# Mutating an antibody Fv against an archaeal ArsR family regulator

The target is an ArsR family transcriptional regulator from Candidatus Woesearchaeota archaeon: MPVKRKYAELRRLLLENFSKGQKTVNQAATETGINWRTVDNHIIYLAGKGYLKEVFVSRYVKIYEITERGRTALAGGGV

Starting Fv (heavy chain H: and light chain L:, each numbered sequentially): VH: EVQLVESGGGLVQPGGSLRLSCAASGFTISIDQISWVRQAPGKGLEWVSVIYIKGETKYADSVKGRFTISRHNSKNTLYLQMNSLRAEDTAVYYCARNLLSIRVWGQGTTVTVSS VL: DIVMTQSPSFLSASVGDRVTITCRASQGINVLLAWYQQKPGKAPKLLIYAASILKSGVPSRFSGSGSGTEFTLTISSLQPEDFATYYCQQNGFSPPWTFGQGTKLEIK

In silico complex, binder last:
């Protein structure tokens, strides 16, 4: 299914991007070239899988960092 | 029980070479992001190099072209190859897990570059 | 590169004192700032990350605050084991992840 492959590809790109350090949703969107709303939606998925965790949350900024589960998934090629 | 142990430091002449090792235990370096950070005698801390999970590397401008970070995954060991050494490279060299919530530093290995 | 400037460079204080160390970034870094403690002959020890999140195992007398370009580390009641050098570090998107010059905290 083309939609499934596209989602998995975007999730892998985002997870790899977050593997490089703590960052905001906006920073991840800028660095990957992925639309901000698309990034935000995939972060919900990745956090729900336990691949990302929120490090800091305010009214204006959310900061995420990759978890060990996320790093293991990234290394294994599955997301 | 996570540990990083640096080794390979010593005295070397300017223009010389040295390879530092960082042995990791309690975690797997192939799924982690690790940096080298150095501290000159009586001075502050300076980030030197990083290797990312997928193998991409970055360097401080002061060492670019002279230093090479690498890892051997089956040995769970990180390396820093230092070439064309200068007096200003004299420092204690630390390896550290780069992600902040899990960051651990080794105890360091001393490199002295003097003629 | 983002320049990190700490003040003061030296601080002399007595056990029980409340001390504050400041760190200024040359450009905005949100809350992507860490604080370290380093004792002579030892590796730095992470105290605080994301400006205000206390690392597990660090005593509650340590606290951090700030965002943007201005950050503080506070020790509410200084203990004998707190005499050390303190560093801030910005942890922005890409390297180099630069450190402040350090603040040496000494016994008065």

All structures here are computed, and each mutation's effect is inferred from those predictions rather than measured.

## The heavy-chain loops and the target's helices

H:L99F leaves the prediction about level with the starting design, which remains the incumbent. In CDR-H3, H:L99 lies against target E65 and R71. Phenylalanine keeps those neighbors and also reaches target S19 and I66, so there appears to be room for a ring but no reward for it.

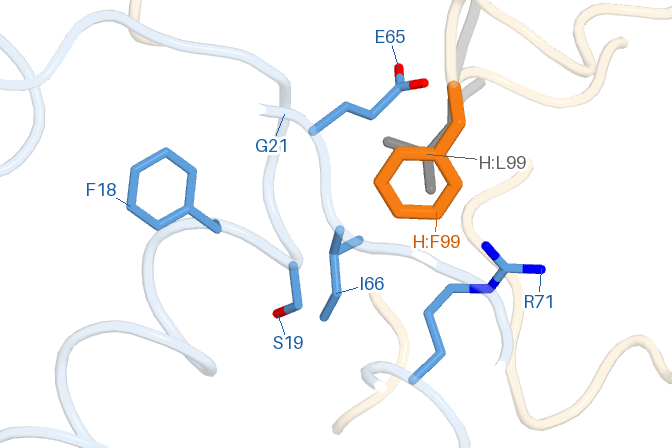
H:L99F, with the old side chain in gray, the new one in orange, and target residues including S19, E65, I66 and R71 in blue. Throughout, dashed lines are the polar contacts of just the one model drawn; the description keeps to bonds found in a majority of the models.

H:Q33Y + H:I53F comes out behind in the prediction. H:Q33 in CDR-H1 hydrogen-bonds to the backbone of target S19 and rests on K20, whereas tyrosine only grazes G21 and Q22. In CDR-H2, H:F53 trades target R71 for S19 and L74, and neighboring H:K54 loses contact with E16. The missing hydrogen bond is a plausible cost, but either ring could be responsible.

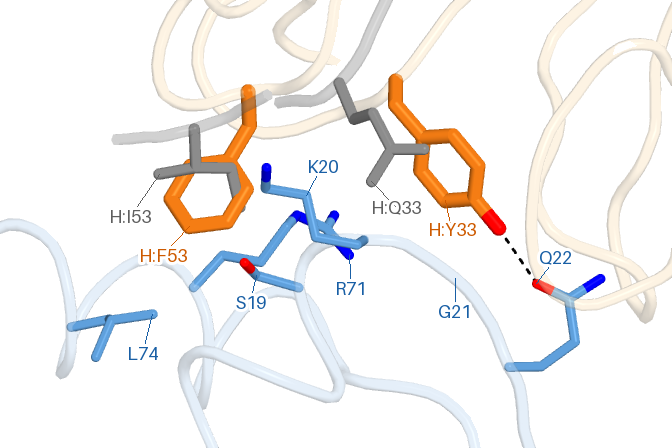
H:Q33Y + H:I53F with target S19, K20, G21, Q22, R71 and L74.

H:K54L + L:N91I is predicted to stabilize the complex and becomes the incumbent. H:L54 keeps the lysine's contact with target E16 and adds L74, a natural hydrophobic partner. In CDR-L3, L:I91 only brushes target Q22, as the asparagine does. The new leucine pairing is the more visible explanation, though neither mutation is tested alone. The gain comes despite losing the salt bridge from H:D32 to target R71.

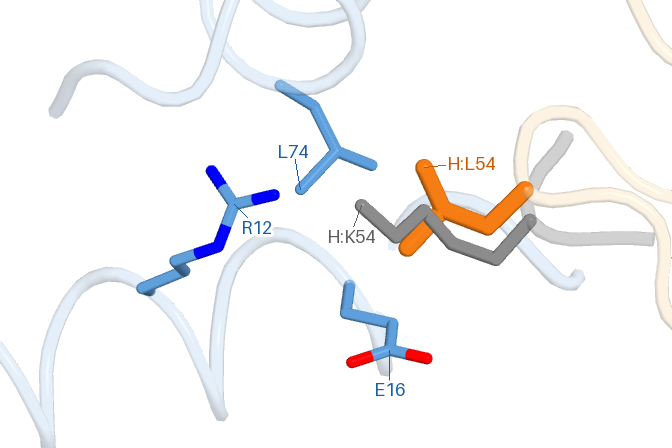
H:K54L beside target R12, E16 and L74.

## CDR-H3 at the target's strands

H:K58N + H:L100S scores below the incumbent. Serine preserves the backbone hydrogen bond from H:100 to target E65 but gives up leucine's packing against Q22. Elsewhere, L:I53 loses target F56. Neither residue at H:58 touches the target consistently, so the shorter side chain at H:100 is the likelier cause, although an indirect effect of H:K58N is possible.

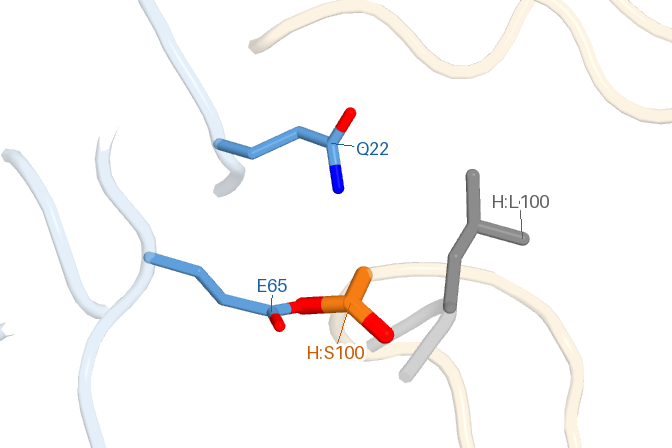
H:L100S with target Q22 and E65.

With H:L100F + H:S101A + L:I53V, the prediction falls far behind. Alanine lacks the hydroxyl through which H:S101 hydrogen-bonds to target K53 and E65. H:F100 lies against target Q22 and E65 but loses the backbone bond to E65. In CDR-L2, L:V53 and L:A50 both lose target F56. Polar and hydrophobic contacts along the strands go together, which probably explains the size of the drop.

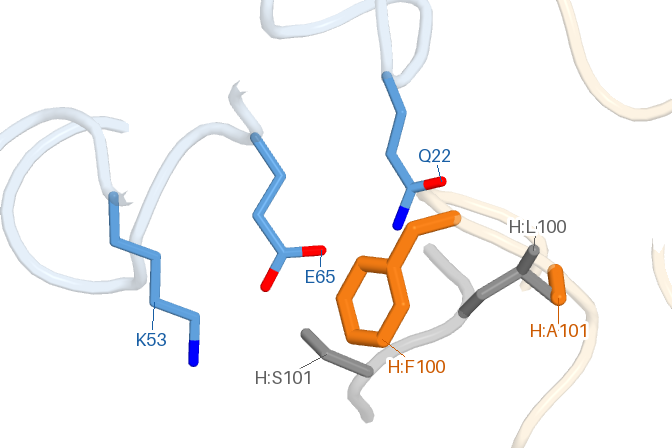
H:L100F + H:S101A against target Q22, K53 and E65.

## CDR-L3 and the heavy chain's polar contacts

H:D32Y + L:G92N + L:F93D scores about even, so it is not kept. H:Y32 rests on target R71 and hydrogen-bonds to it, where aspartate has little contact, and L:N92 gains a hydrogen bond to Q27. L:D93 exchanges packing on target Q27 for a backbone bond with Q22 and a salt bridge with K23, but sits near the similarly charged E31. That repulsion and the lost bond from H:S101 to target E65 may cancel the gains.

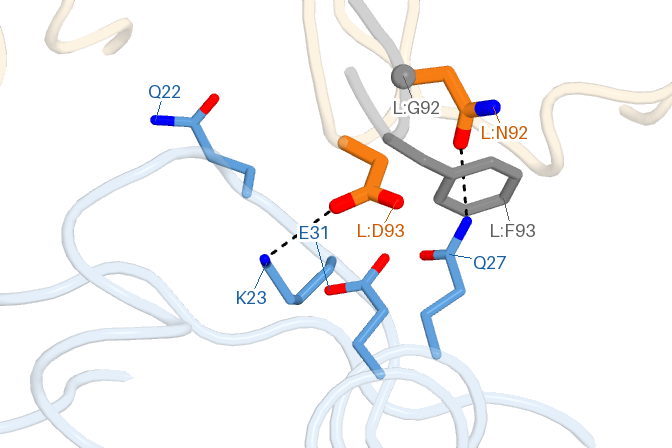
L:G92N + L:F93D near target Q22, K23, Q27 and E31.

H:I53T + H:E56D + L:A50P makes little difference to the prediction, and the incumbent stays. Threonine largely lets go of target R71, while the shorter acid at H:56 retains the salt bridge with K20. L:P50 adds target V55 to the existing F56 contact, and H:L100 loses its backbone bond to E65. These may be offsetting trades.

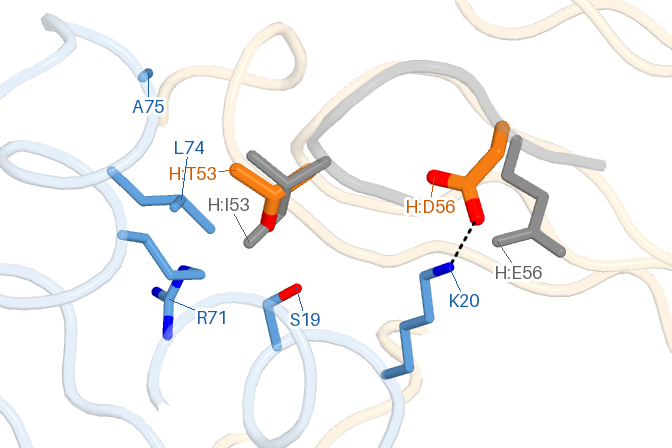
H:I53T + H:E56D with target S19, K20, R71 and L74.

H:K58N + L:F93D is predicted to destabilize the complex. L:D93 again gives up target Q27 and pairs with K23 while lying close to E31, so the salt bridge may not repay the repulsion and lost packing. H:N58 has no lasting target contact, but it has now appeared in two losing mutants and cannot be cleared.

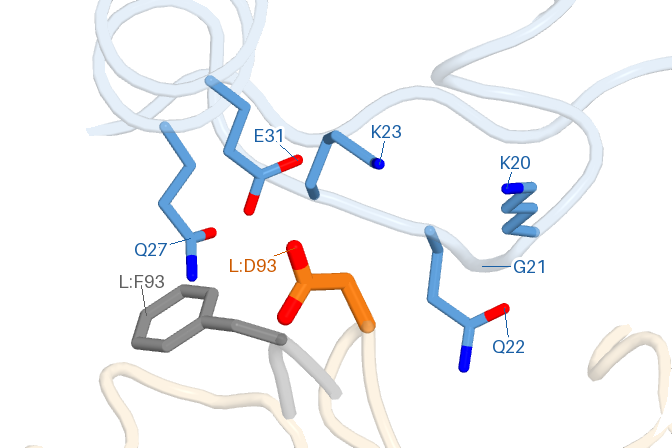
L:F93D among target Q22, K23, Q27 and E31.

H:Q33E + H:S101T + L:F93G comes out ahead in the prediction, and all three mutations carry forward. H:T101 keeps serine's hydrogen bonds to target K53 and E65 and, with its extra methyl group, also packs against both. The other mutations remove contacts: H:E33 loses the hold on target S19 and K20, and L:G93 only skims the surface around Q27. Threonine is the clearest candidate for the gain, although removing the ring could also let CDR-L3 settle better.

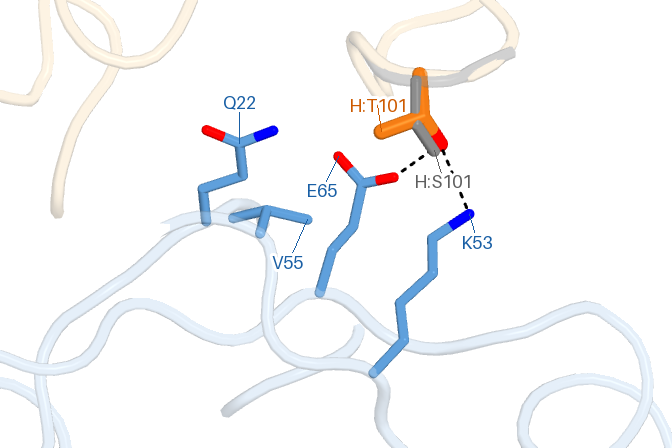
H:S101T with target Q22, K53, V55 and E65.

## Around target R71, E65 and K20

On its own, H:I31W scores far below the incumbent. The backbone hydrogen bond from this CDR-H1 position to target R71 survives, and the indole adds contact with A75. H:E33 also picks up target K20 and G21. The contacts do not explain the loss.

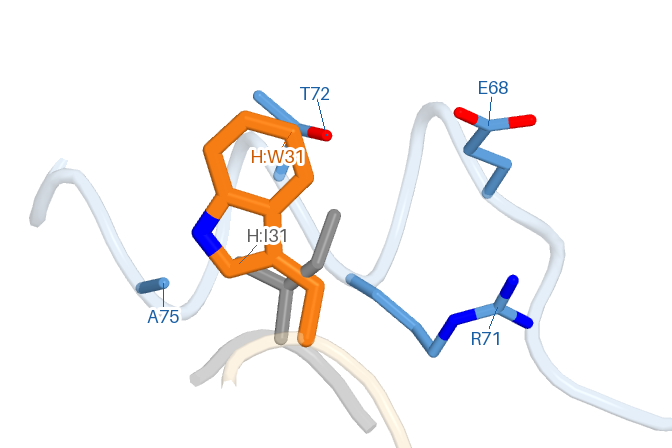
H:I31W beside target E68, R71, T72 and A75.

H:L54T + H:L99I + L:L32T is predicted to destabilize the complex severely. In the incumbent, H:L54 covers target E16 and L74, H:L99 meets E65, I66 and R71, and L:L32 in CDR-L1 touches Q22 and I63. All three become beta-branched, and two become smaller and more polar. That could disrupt packing across the site, but the mutant cannot be placed reliably enough to check.

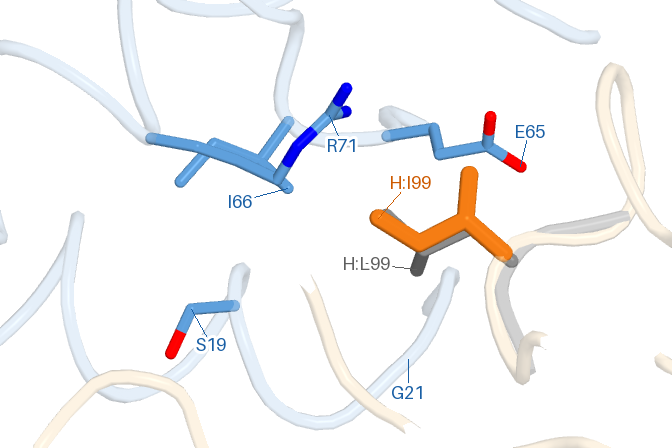
H:L99I with target S19, G21, E65, I66 and R71.

H:D32G + H:I53V + H:L99K lands far behind in the prediction. H:32 stays marginal to target R71, and H:V53 keeps R71 while adding L74 and A75. H:K99, however, abandons the leucine's contacts, and H:T101 loses its hydrogen bonds to target K53 and E65. A new salt bridge from H:R97 to target E68 does not compensate. Since phenylalanine is tolerated at H:99, a reasonable inference is that a positive charge suits this packed site beside target R71 poorly.

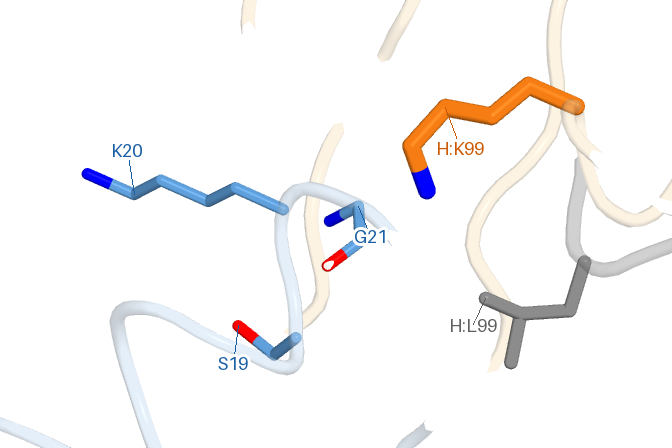
H:L99K near target S19, K20 and G21, with the old binder superimposed on the new pose.

The single mutation H:N98R scores far below the incumbent. Asparagine here has no consistent target contact, and arginine only grazes target R71. Further along the loop, H:T101 loses both its hydrogen bond and its packing with target E65. A bulky cation near H:R97 and target R71 may push CDR-H3 out of position.

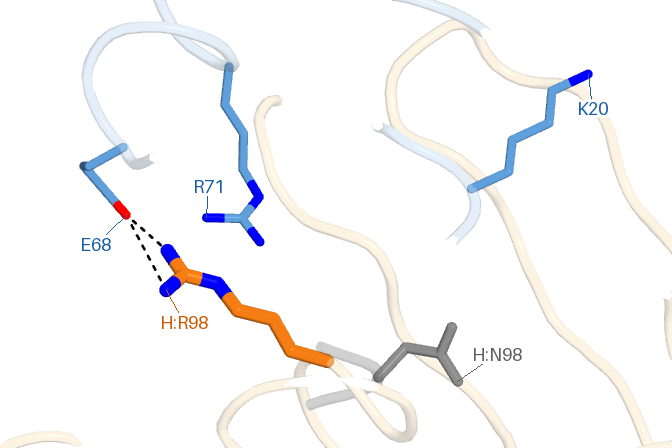
H:N98R with target K20, E68 and R71.

For H:Y52D + L:Y49F + L:S94Y, the prediction is a large destabilization. In the incumbent, H:Y52 leans on target K20, framework residue L:Y49 lies against V55, and L:S94 hardly reaches E31. The mutant has no dependable modelled arrangement. Losing the ring over target K20 or crowding CDR-L3 could each be responsible.

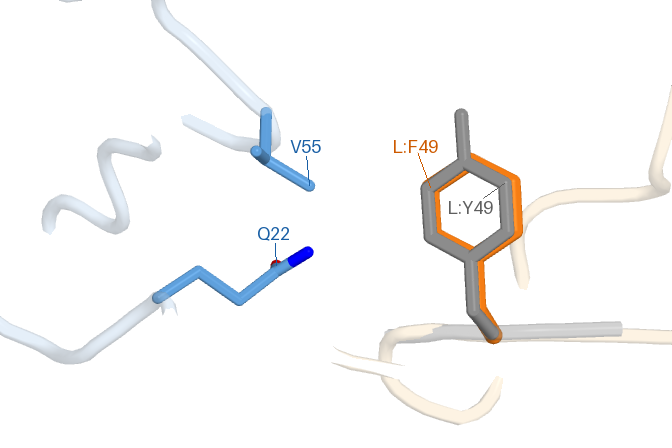
L:Y49F beside target Q22 and V55.

H:L100I + L:Y49F roughly ties with the incumbent and is not carried forward. Isoleucine retains leucine's packing on target Q22 and backbone bond to E65, and adds a backbone bond to Q22. L:F49 still meets target V55, so the tyrosine hydroxyl looks dispensable. This shifts suspicion for the previous mutant toward H:Y52D or L:S94Y.

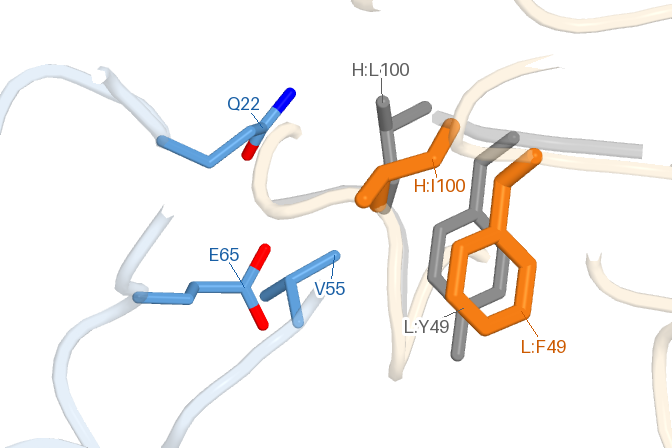
H:L100I + L:Y49F with target Q22, V55 and E65.

## The CDR-H2 and CDR-L3 flanks

H:I53F + H:T101S comes out far behind in the prediction. Phenylalanine keeps target R71 and spreads onto S19 and L74, while H:L54 loses L74. Restoring serine at H:101 leaves only the hydrogen bond to target E65, and the backbone bond from H:L100 to E65 also goes. This fits both a useful threonine methyl and crowding by a ring at H:53, without separating them.

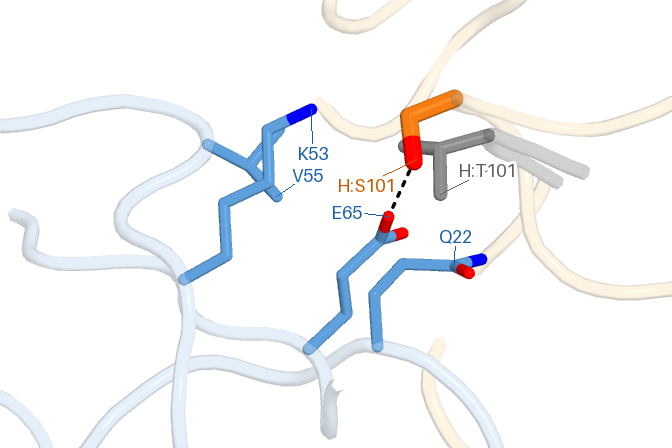
H:T101S against target Q22, K53, V55 and E65.

H:I53W + L:G93N + L:S94R scores far below the incumbent. Tryptophan replaces a compact residue resting on target R71, while the light-chain mutations enlarge positions that scarcely contact the target. The modelled placement is too uncertain to supply new contacts. Every mutant with an aromatic at H:53 loses ground, though each carries other mutations too.

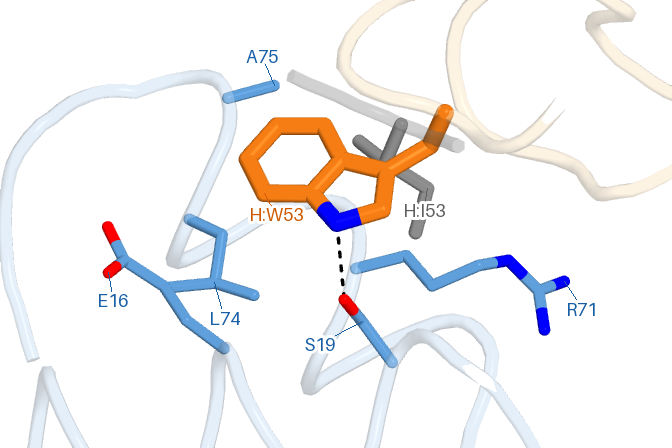
H:I53W with target E16, S19, R71, L74 and A75.

L:G92N alone is predicted to stabilize the complex and becomes the incumbent. Glycine only brushes target Q22 and Q27, whereas asparagine reaches Q27 with a hydrogen bond. L:I91 now settles against target Q22, and H:I53 adds L74. Here the gain belongs to one mutation. The same bond appears in the neutral mutant with H:D32Y and L:F93D, where those partners or the different background may have masked its value.

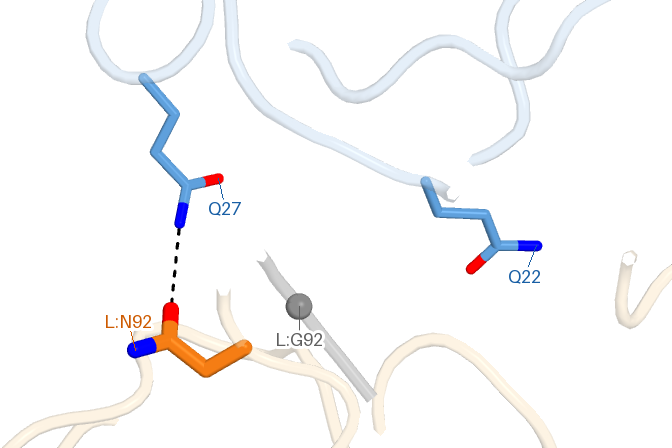
L:G92N beside target Q22 and Q27.

## The whole interface

The best design carries H:Q33E + H:K54L + H:S101T + L:N91I + L:G92N + L:F93G and comes out far ahead of the start, with a confidently predicted interface.

Final Fv: VH: EVQLVESGGGLVQPGGSLRLSCAASGFTISIDEISWVRQAPGKGLEWVSVIYILGETKYADSVKGRFTISRHNSKNTLYLQMNSLRAEDTAVYYCARNLLTIRVWGQGTTVTVSS VL: DIVMTQSPSFLSASVGDRVTITCRASQGINVLLAWYQQKPGKAPKLLIYAASILKSGVPSRFSGSGSGTEFTLTISSLQPEDFATYYCQQINGSPPWTFGQGTKLEIK

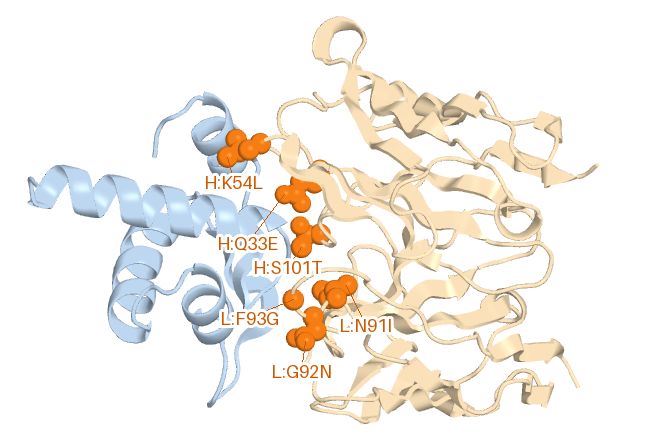
The final complex, with the target in pale blue, the binder in pale orange, and side chains that differ from the start as orange spheres.

The predictions favor CDR-H3 anchored around target E65. That means a hydrophobic residue at H:99 (leucine or phenylalanine), leucine or isoleucine at H:100 against target Q22, and a small hydroxyl side chain at H:101, apparently best as threonine, joining target K53 and E65.

On the heavy-chain flank, they favor aliphatic residues at H:53 and H:54 over target L74, with H:Y52 and an acid at H:56 engaging K20, and the H:I31 backbone bonded to R71. On the light-chain side, L:V31, L:L32, L:A50 and L:I53 cover the hydrophobic patch at target F56 and I63, while asparagine at L:92 supplies a polar partner for Q27.

The predictions most clearly disfavor tryptophan at H:31 and arginine at H:98, each tested alone. Combined mutants argue more tentatively against aromatics at H:53, lysine at H:99, serine at H:100, aspartate at L:93 near target E31, and removing the hydroxyl at H:101.